The target is the McjB C-terminal domain-containing protein (microcin J25-processing protein family) from Bacillales.

Target sequence: MKKERHSTDREYFTTIHAFVRMMLLNNEFEEAYENIAIHLFPLYASAGQRRAGNIDTYELEQYGKHLYALDEDDHLITSCVSIALTIQSVLFSSGCNADLLIGVKKIDDKLFSHAWVQLENGVSIDPNNKNKDLKVLQTYNMTDYAERWVLSLV

Starting minibinder: MSKKFRKAIKKFKEEIKEAIEKAKDNPEEKEVYELIFRLIDKAEKGEISPELLEEVIILFKALKKYNDLAKEAESDDDDDDKKKRKKRKRFF

Folding the sequences together gives this model.
Amino acid sequence: MKKERHSTDREYFTTIHAFVRMMLLNNEFEEAYENIAIHLFPLYASAGQRRAGNIDTYELEQYGKHLYALDEDDHLITSCVSIALTIQSVLFSSGCNADLLIGVKKIDDKLFSHAWVQLENGVSIDPNNKNKDLKVLQTYNMTDYAERWVLSLV
Amino acid sequence: MSKKFRKAIKKFKEEIKEAIEKAKDNPEEKEVYELIFRLIDKAEKGEISPELLEEVIILFKALKKYNDLAKEAESDDDDDDKKKRKKRKRFF
Repeated sequence: MKKERHSTDREYFTTIHAFVRMMLLNNEFEEAYENIAIHLFPLYASAGQRRAGNIDTYELEQYGKHLYALDEDDHLITSCVSIALTIQSVLFSSGCNADLLIGVKKIDDKLFSHAWVQLENGVSIDPNNKNKDLKVLQTYNMTDYAERWVLSLV
Repeated sequence: MSKKFRKAIKKFKEEIKEAIEKAKDNPEEKEVYELIFRLIDKAEKGEISPELLEEVIILFKALKKYNDLAKEAESDDDDDDKKKRKKRKRFF
């Protein structure tokens, strides 16, 4: 269709990724996730009445592909959790609610786990396309932290 | 750009520079502030939208508040180094 989607500045995407990595490095996952959600909630609240689904999600997928393609020893740069959480965080900061999904499957007695994003319309964003046939074990949504955000304002 | 806008930008840049200096012992925190500073520089040059600039400022204020509170907690009790601060739970 001919509707123009909002573009995401690549340096902004990089900034959110650095923020996500900082939280994951300094906290256990659940605490990091809550902190990220609370930090981004003001942006979500500011944007949330103007738009749903207007952000260029293909562009975000391409930014995620770039992160996966980096040949870095820092596992948080190329980690599926950090990349998926960054995509979800950018979406949330733009007023777009999405789920972070953690899924698993067993391959020859070894556990394979993966993280990706699913939009409210059911479309998945998975830059390395490894989410096929996974059993979803956990779903994380930043709007679940609305009450915690309100309490943090005091 | 108005005089008031340029004055506000200079004030935020000074606040970010102070945050970078306070974070010099925390490279992850410092990196985030340095990236925010670069986005503010782009805004000053008219290279990002006013909407993105507002988002960046909101993020900076929230992050600074969080980091300042965390530093206050550390100075009140400095015997917490016994905990494994680098322990991480990760999903691939």

The structures and binding effects described here, however plausible, are predictions rather than measurements.

## Candidate 1

Problem: What do L52Y, I58W and A62N do in binder helix 3?

Solution: Predicted affinity decreases sharply. Leu52 originally rests against the target's Asp9 and Tyr12, and Ile58 against its Pro42 and Leu43. The larger rings may not fit, but no reliable complex emerges to confirm this.

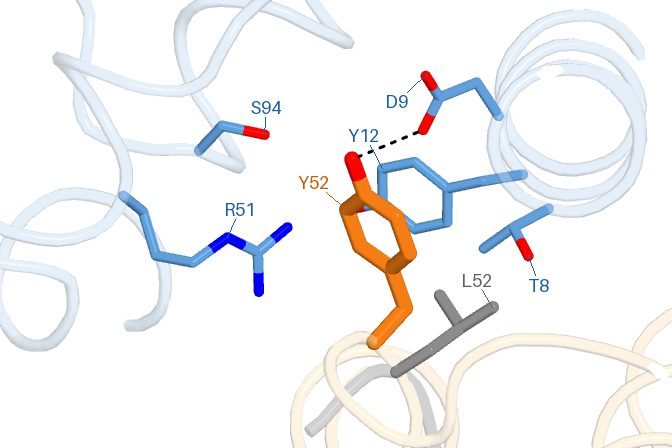
L52Y near target Asp9 and Tyr12, with the old side chain gray, the new one orange and target residues blue. Here and below, any dashes link polar atoms that lie close in one sampled model; the text goes by what most predictions agree on, which may be fewer bonds.

## Candidate 2

Problem: How does the starting design respond to E28Q and Y66E?

Solution: Predicted affinity holds about steady. In helix 2, Gln28 keeps glutamate's contacts with target Met22 and Leu25, so the charge seems dispensable. In helix 3, Glu66 only grazes target His39, which tyrosine lay against.

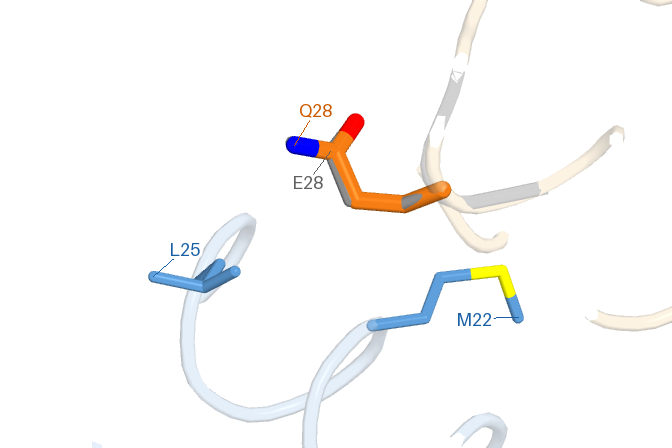
E28Q beside target Met22 and Leu25.

## Candidate 3

Problem: What follows from K42N and R88L?

Solution: A much weaker binder is expected. Lys42, in helix 2, forms salt bridges with target Asp9 and Glu11; the shorter, neutral asparagine manages only a hydrogen bond to Glu11, and the binder shifts. Position 88 has no lasting target contact, making the lost charge pairing the likelier cause.

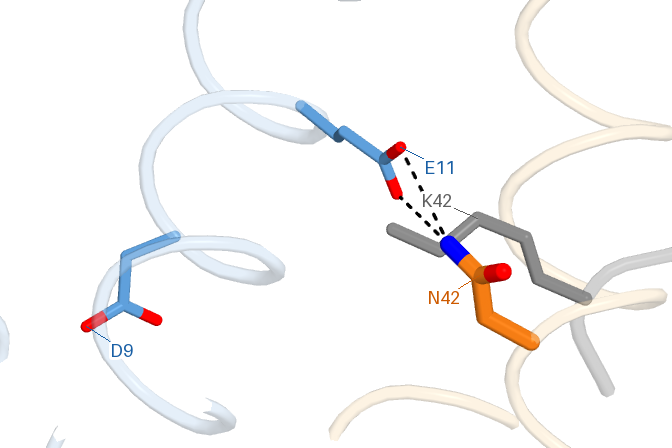
K42N beside target Asp9 and Glu11.

## Candidate 4

Problem: How does helix 2 take E31L, I36Y and R38Y?

Solution: Predicted affinity decreases steeply, and the binder cannot be placed reliably. The edits remove the charges pairing Glu31 with target Arg21 and Arg38 with target Glu11, and add bulk where Ile36 grazes target Thr15. Their effects cannot be separated.

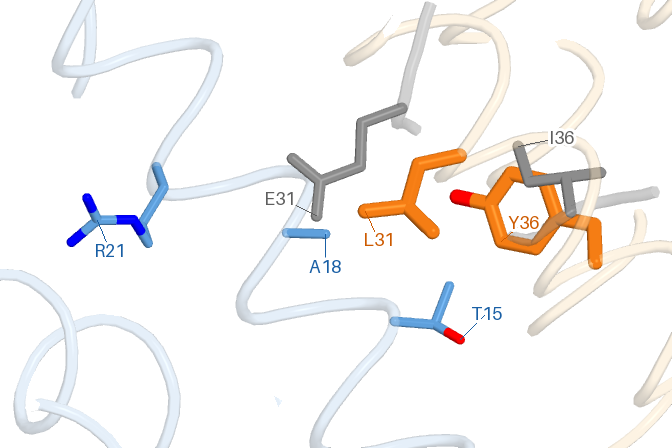
E31L and I36Y near target Thr15, Ala18 and Arg21.

## Candidate 5

Problem: What about V56I, A62V and F92Y?

Solution: This candidate is expected to be a weaker binder. Ile56 still meets target Tyr12, Val62 presses closer to target His39, and the terminal residue 92 makes no stable contact. However, Val32 loses target Met22 and Ile58 loses target Pro42, so the extra bulk in helix 3 may disturb packing elsewhere.

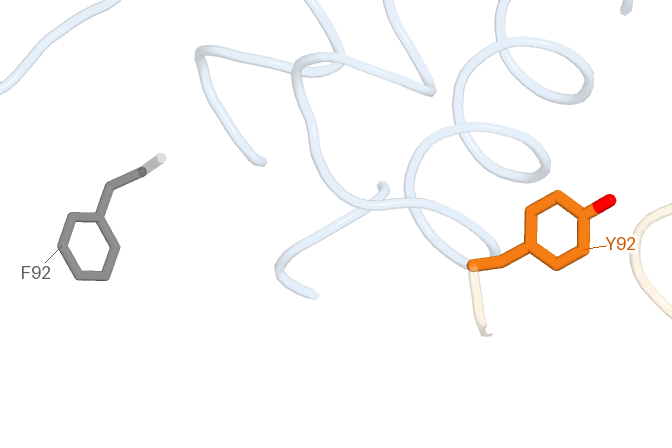
F92Y, with the old binder overlaid on the new pose and no target residue near enough to draw.

## Candidate 6

Problem: Where do E31Y and F91I take the design?

Solution: Predicted affinity is essentially unchanged. Tyr31 keeps the contact with target Ala18 but gives up the salt bridge to Arg21, which therefore appears optional. Position 91, in helix 4, has no persistent contact either way.

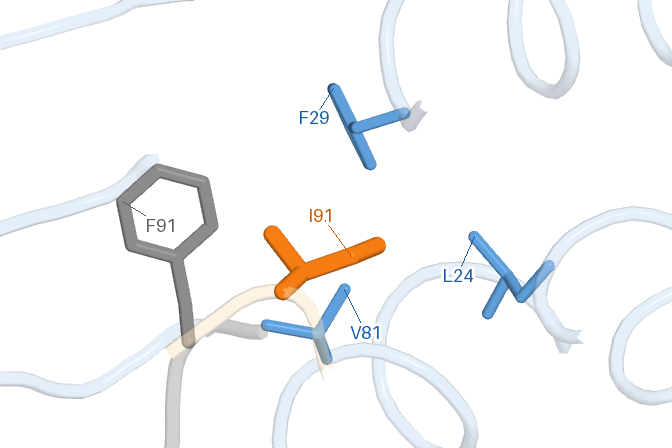
F91I near target Leu24, Phe29 and Val81, with the old binder overlaid on the new pose.

## Candidate 7

Problem: What comes of L52A, L59F and R88K?

Solution: The result is expected to be a far weaker binder. Leu59 only skims the target, whereas Phe59 reaches a largely hydrophobic patch including Ile16, Phe19, Val20 and Leu40. But the binder shifts: Glu28 and Glu31 lose their packing, and Ala52 keeps target Tyr12 without Asp9. Filling one patch may displace the rest of the interface.

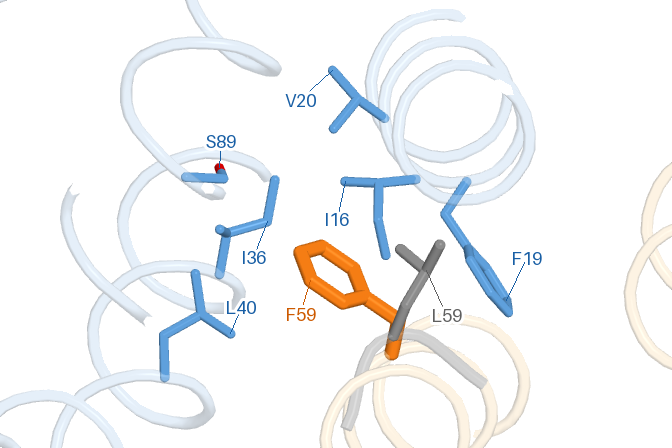
L59F among target Ile16, Phe19, Val20 and Leu40, with the old binder overlaid on the new pose.

## Candidate 8

Problem: How do E28W, L39Y and K87R fare?

Solution: Predicted affinity decreases greatly, with no trustworthy pose. Leu39, in helix 2, sits among target Glu11, Tyr12 and Thr15, where tyrosine may lack room. Tryptophan could also crowd target Met22 and Leu25, while Lys87 has no steady contact to lose.

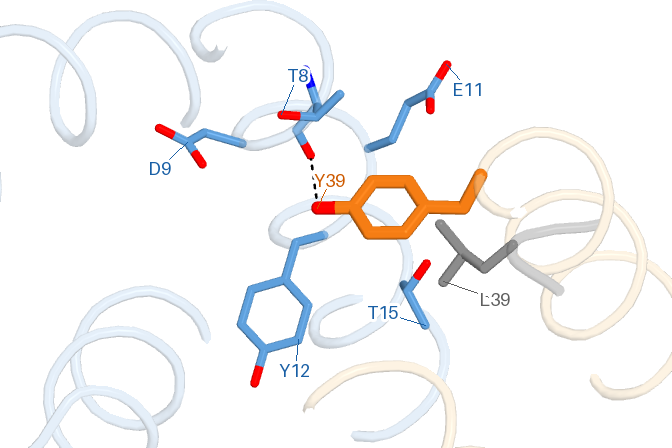
L39Y near target Glu11, Tyr12 and Thr15.

## Candidate 9

Problem: What happens with L39F, E55Y and K65L?

Solution: A much weaker binder is expected, and its placement is uncertain. A second aromatic at 39 strengthens the suspicion of crowding. Still, the edits at Glu55, which lies against target Leu43, and Lys65, which brushes the target's C-terminal end, could contribute.

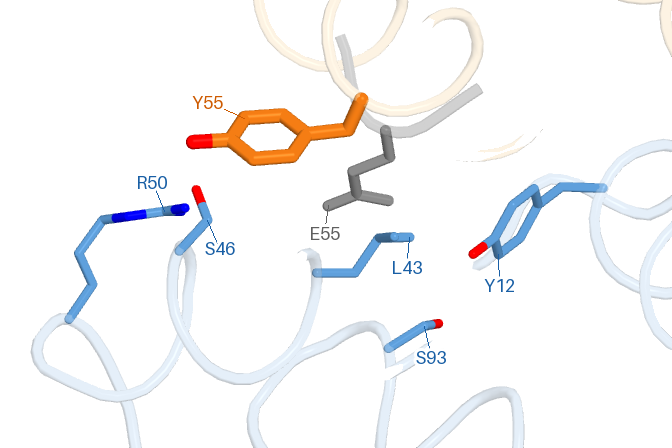
E55Y near target Tyr12 and Leu43, with the variant overlaid on the earlier pose.

## Candidate 10

Problem: What is the effect of V32E with L59A?

Solution: Predicted affinity decreases drastically, and no dependable complex forms. Val32, in helix 2, nestles against target Ala18, Phe19 and Met22, a nonpolar surface that probably disfavors a charge. Ala59 also removes hydrophobic bulk near target Ile16 and Leu40.

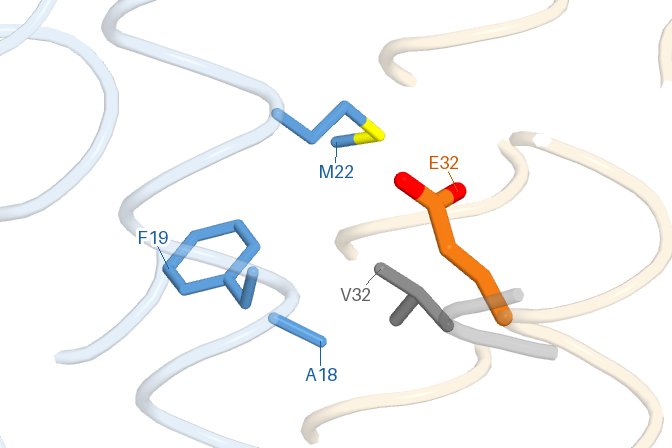
V32E near target Ala18, Phe19 and Met22, with the variant overlaid on the earlier pose.

## Candidate 11

Problem: How do L63A and R88Q change things?

Solution: This is expected to be a far weaker binder. Leu63, in helix 3, touches target Phe19 and His39; alanine retains only Phe19. The binder moves, and Glu28 and Glu31 lose their packing on the target. Position 88 again makes no stable contact.

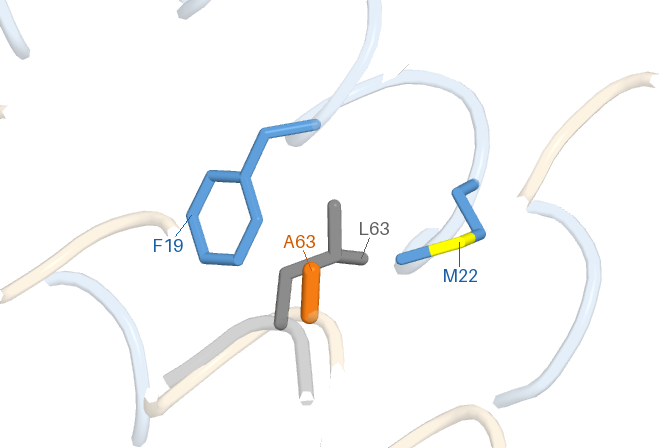
L63A near target Phe19 and Met22, with the old binder overlaid on the new pose.

## Candidate 12

Problem: How do N26L and L63T change things?

Solution: Predicted affinity increases greatly, making this the current lead. Thr63 keeps target Phe19 and loses His39, just as alanine did, so those contacts do not explain the difference. The binder resettles, bringing Leu59 onto target Ile16 and breaking Arg38's salt bridge. Threonine's intermediate size may permit this fit, though Leu26, in a loop without steady target contact, could also matter.

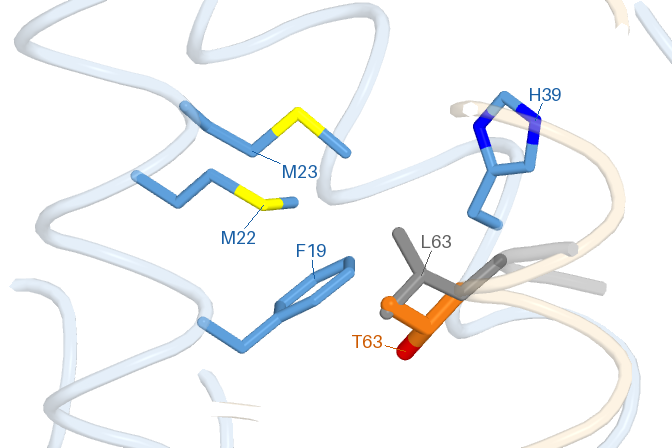
L63T near target Phe19, Met22, Met23 and His39.

## Candidate 13

Problem: What do E29A, E55K and Y66E do to the current lead?

Solution: A stronger binder is expected, and these edits are carried forward. Lys55 keeps target Leu43, adds Tyr12 and hydrogen bonds to Ser94. Glu66 touches less than tyrosine but trades a hydrogen bond with target Asn27 for one with His39. Position 29 still only grazes target Met22. As the pose adjusts, Leu59 gains target Thr15 and Phe19. No edit alone can claim the gain, and Y66E earlier accompanied no change.

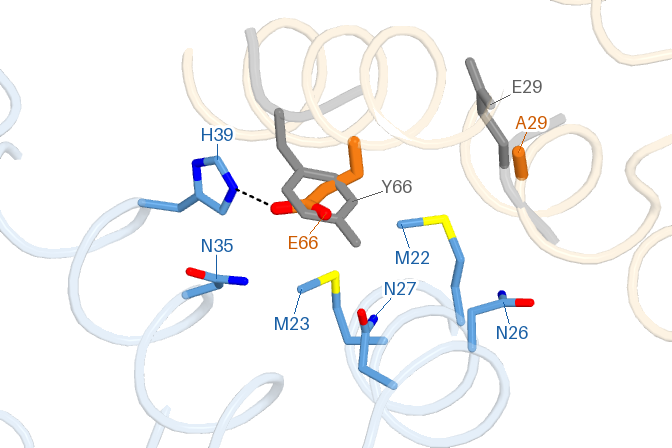
Y66E and E29A near target Met22, Met23, Asn27 and His39.

## Candidate 14

Problem: What about adding E28R, L52M and E54K?

Solution: Predicted affinity barely moves, and the current lead stays. Arg28 preserves packing on target Met22 and Leu25 but approaches the like-charged Arg21. Met52 keeps target Tyr12 while losing Asp9, and Lys54 keeps target Leu43. New contacts elsewhere may offset two lost salt bridges, Lys42 with target Asp9 and Glu51 with target Arg51.

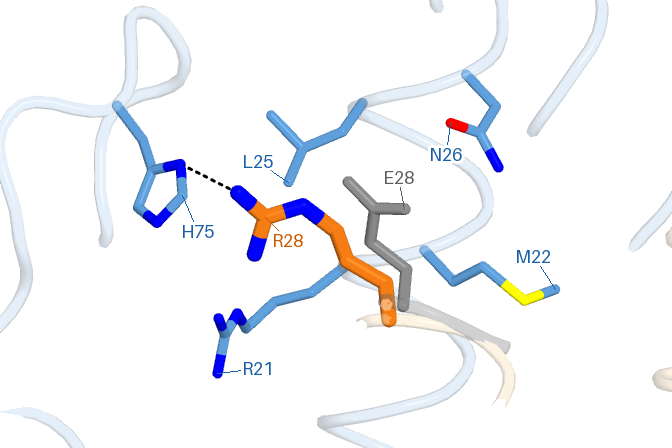
E28R near target Arg21, Met22 and Leu25.

## Candidate 15

Problem: What follows from I36R, I58K and K89R?

Solution: Predicted affinity decreases sharply, leaving no credible pose. Ile58 lies on target Leu43, and Ile36 skims target Thr15. Charging these hydrophobic positions plausibly spoils the interface or the binder's own packing. Lys89 has no lasting target contact.

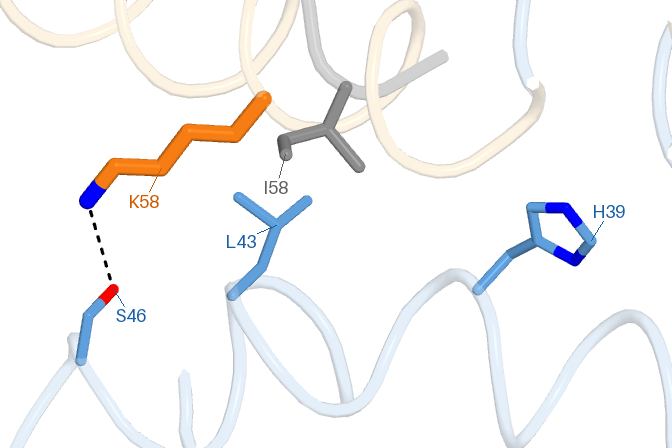
I58K near target His39, Leu43 and Ser46.

## Candidate 16

Problem: How does helix 3 take E51R and K55Y?

Solution: The candidate is expected to be a much weaker binder. Replacing the binder's Glu51 removes its salt bridge to the target's Arg51 and could introduce repulsion. Tyr55 keeps target Tyr12 and Leu43 but hydrogen bonds to the Ser93 backbone instead of Ser94. The binder shifts, and Glu66 loses its bond to target His39.

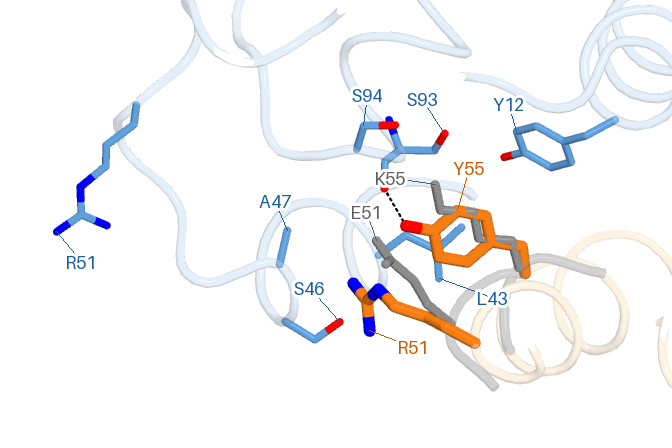
K55Y and E51R near target Tyr12, Leu43, Arg51, Ser93 and Ser94.

## Candidate 17

Problem: What comes of L35M and D76K?

Solution: Predicted affinity decreases greatly. Met35, in helix 2, touches target Thr14 and Thr15 as leucine did, and position 76 makes no stable contact. The pose shifts and Glu51 loses target Arg51, but candidate 14 tolerated that loss, so the contacts leave this drop unexplained.

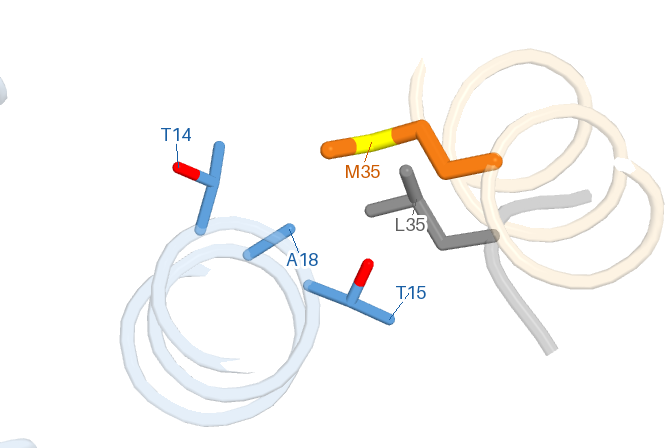
L35M near target Thr14, Thr15 and Ala18.

## What the target asks of a binder

Candidate 13 is the best overall. It carries N26L, E29A, E55K, L63T and Y66E, and is expected to be a far stronger binder than the starting design.

Final sequence: MSKKFRKAIKKFKEEIKEAIEKAKDLPEAKEVYELIFRLIDKAEKGEISPELLEKVIILFKATKKENDLAKEAESDDDDDDKKKRKKRKRFF

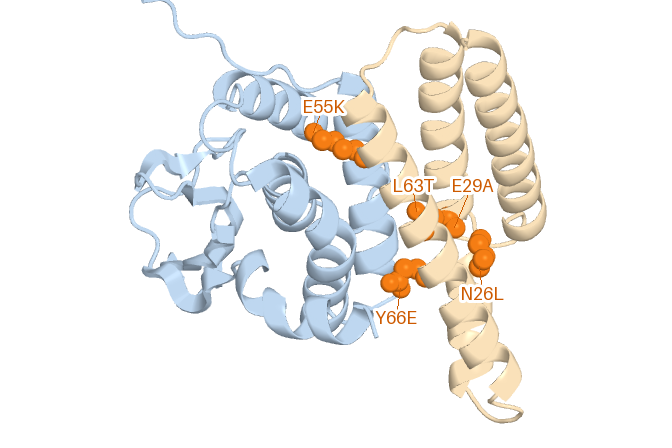
The final complex, with the target pale blue, the binder pale orange and the changed side chains as orange spheres.

The predictions favor an interface carried by binder helices 2 and 3, with moderately sized hydrophobic side chains. Val32 and Leu35 cover the target helix from Thr14 to Met22, Leu59 meets its Thr15, Ile16 and Phe19, and Ile58 rests on target Leu43. Position 52 accepts leucine or methionine against target Tyr12. At 63, threonine with Leu26 is favored over the starting pair.

Among polar residues, the predictions favor Lys42 facing target Asp9 and Glu11, Glu51 facing target Arg51, Lys55 reaching target Ser94, and Glu66 reaching target His39. Charge matters less at 28 and 54, and the salt bridges from 31 and 38 appear expendable.

The predictions discourage aromatics at 39, 52, 55, 58 and 59, charges at 32, 36 and 58, and alanine at 59 or 63. Because every candidate combines edits, these preferences remain inferences about individual positions.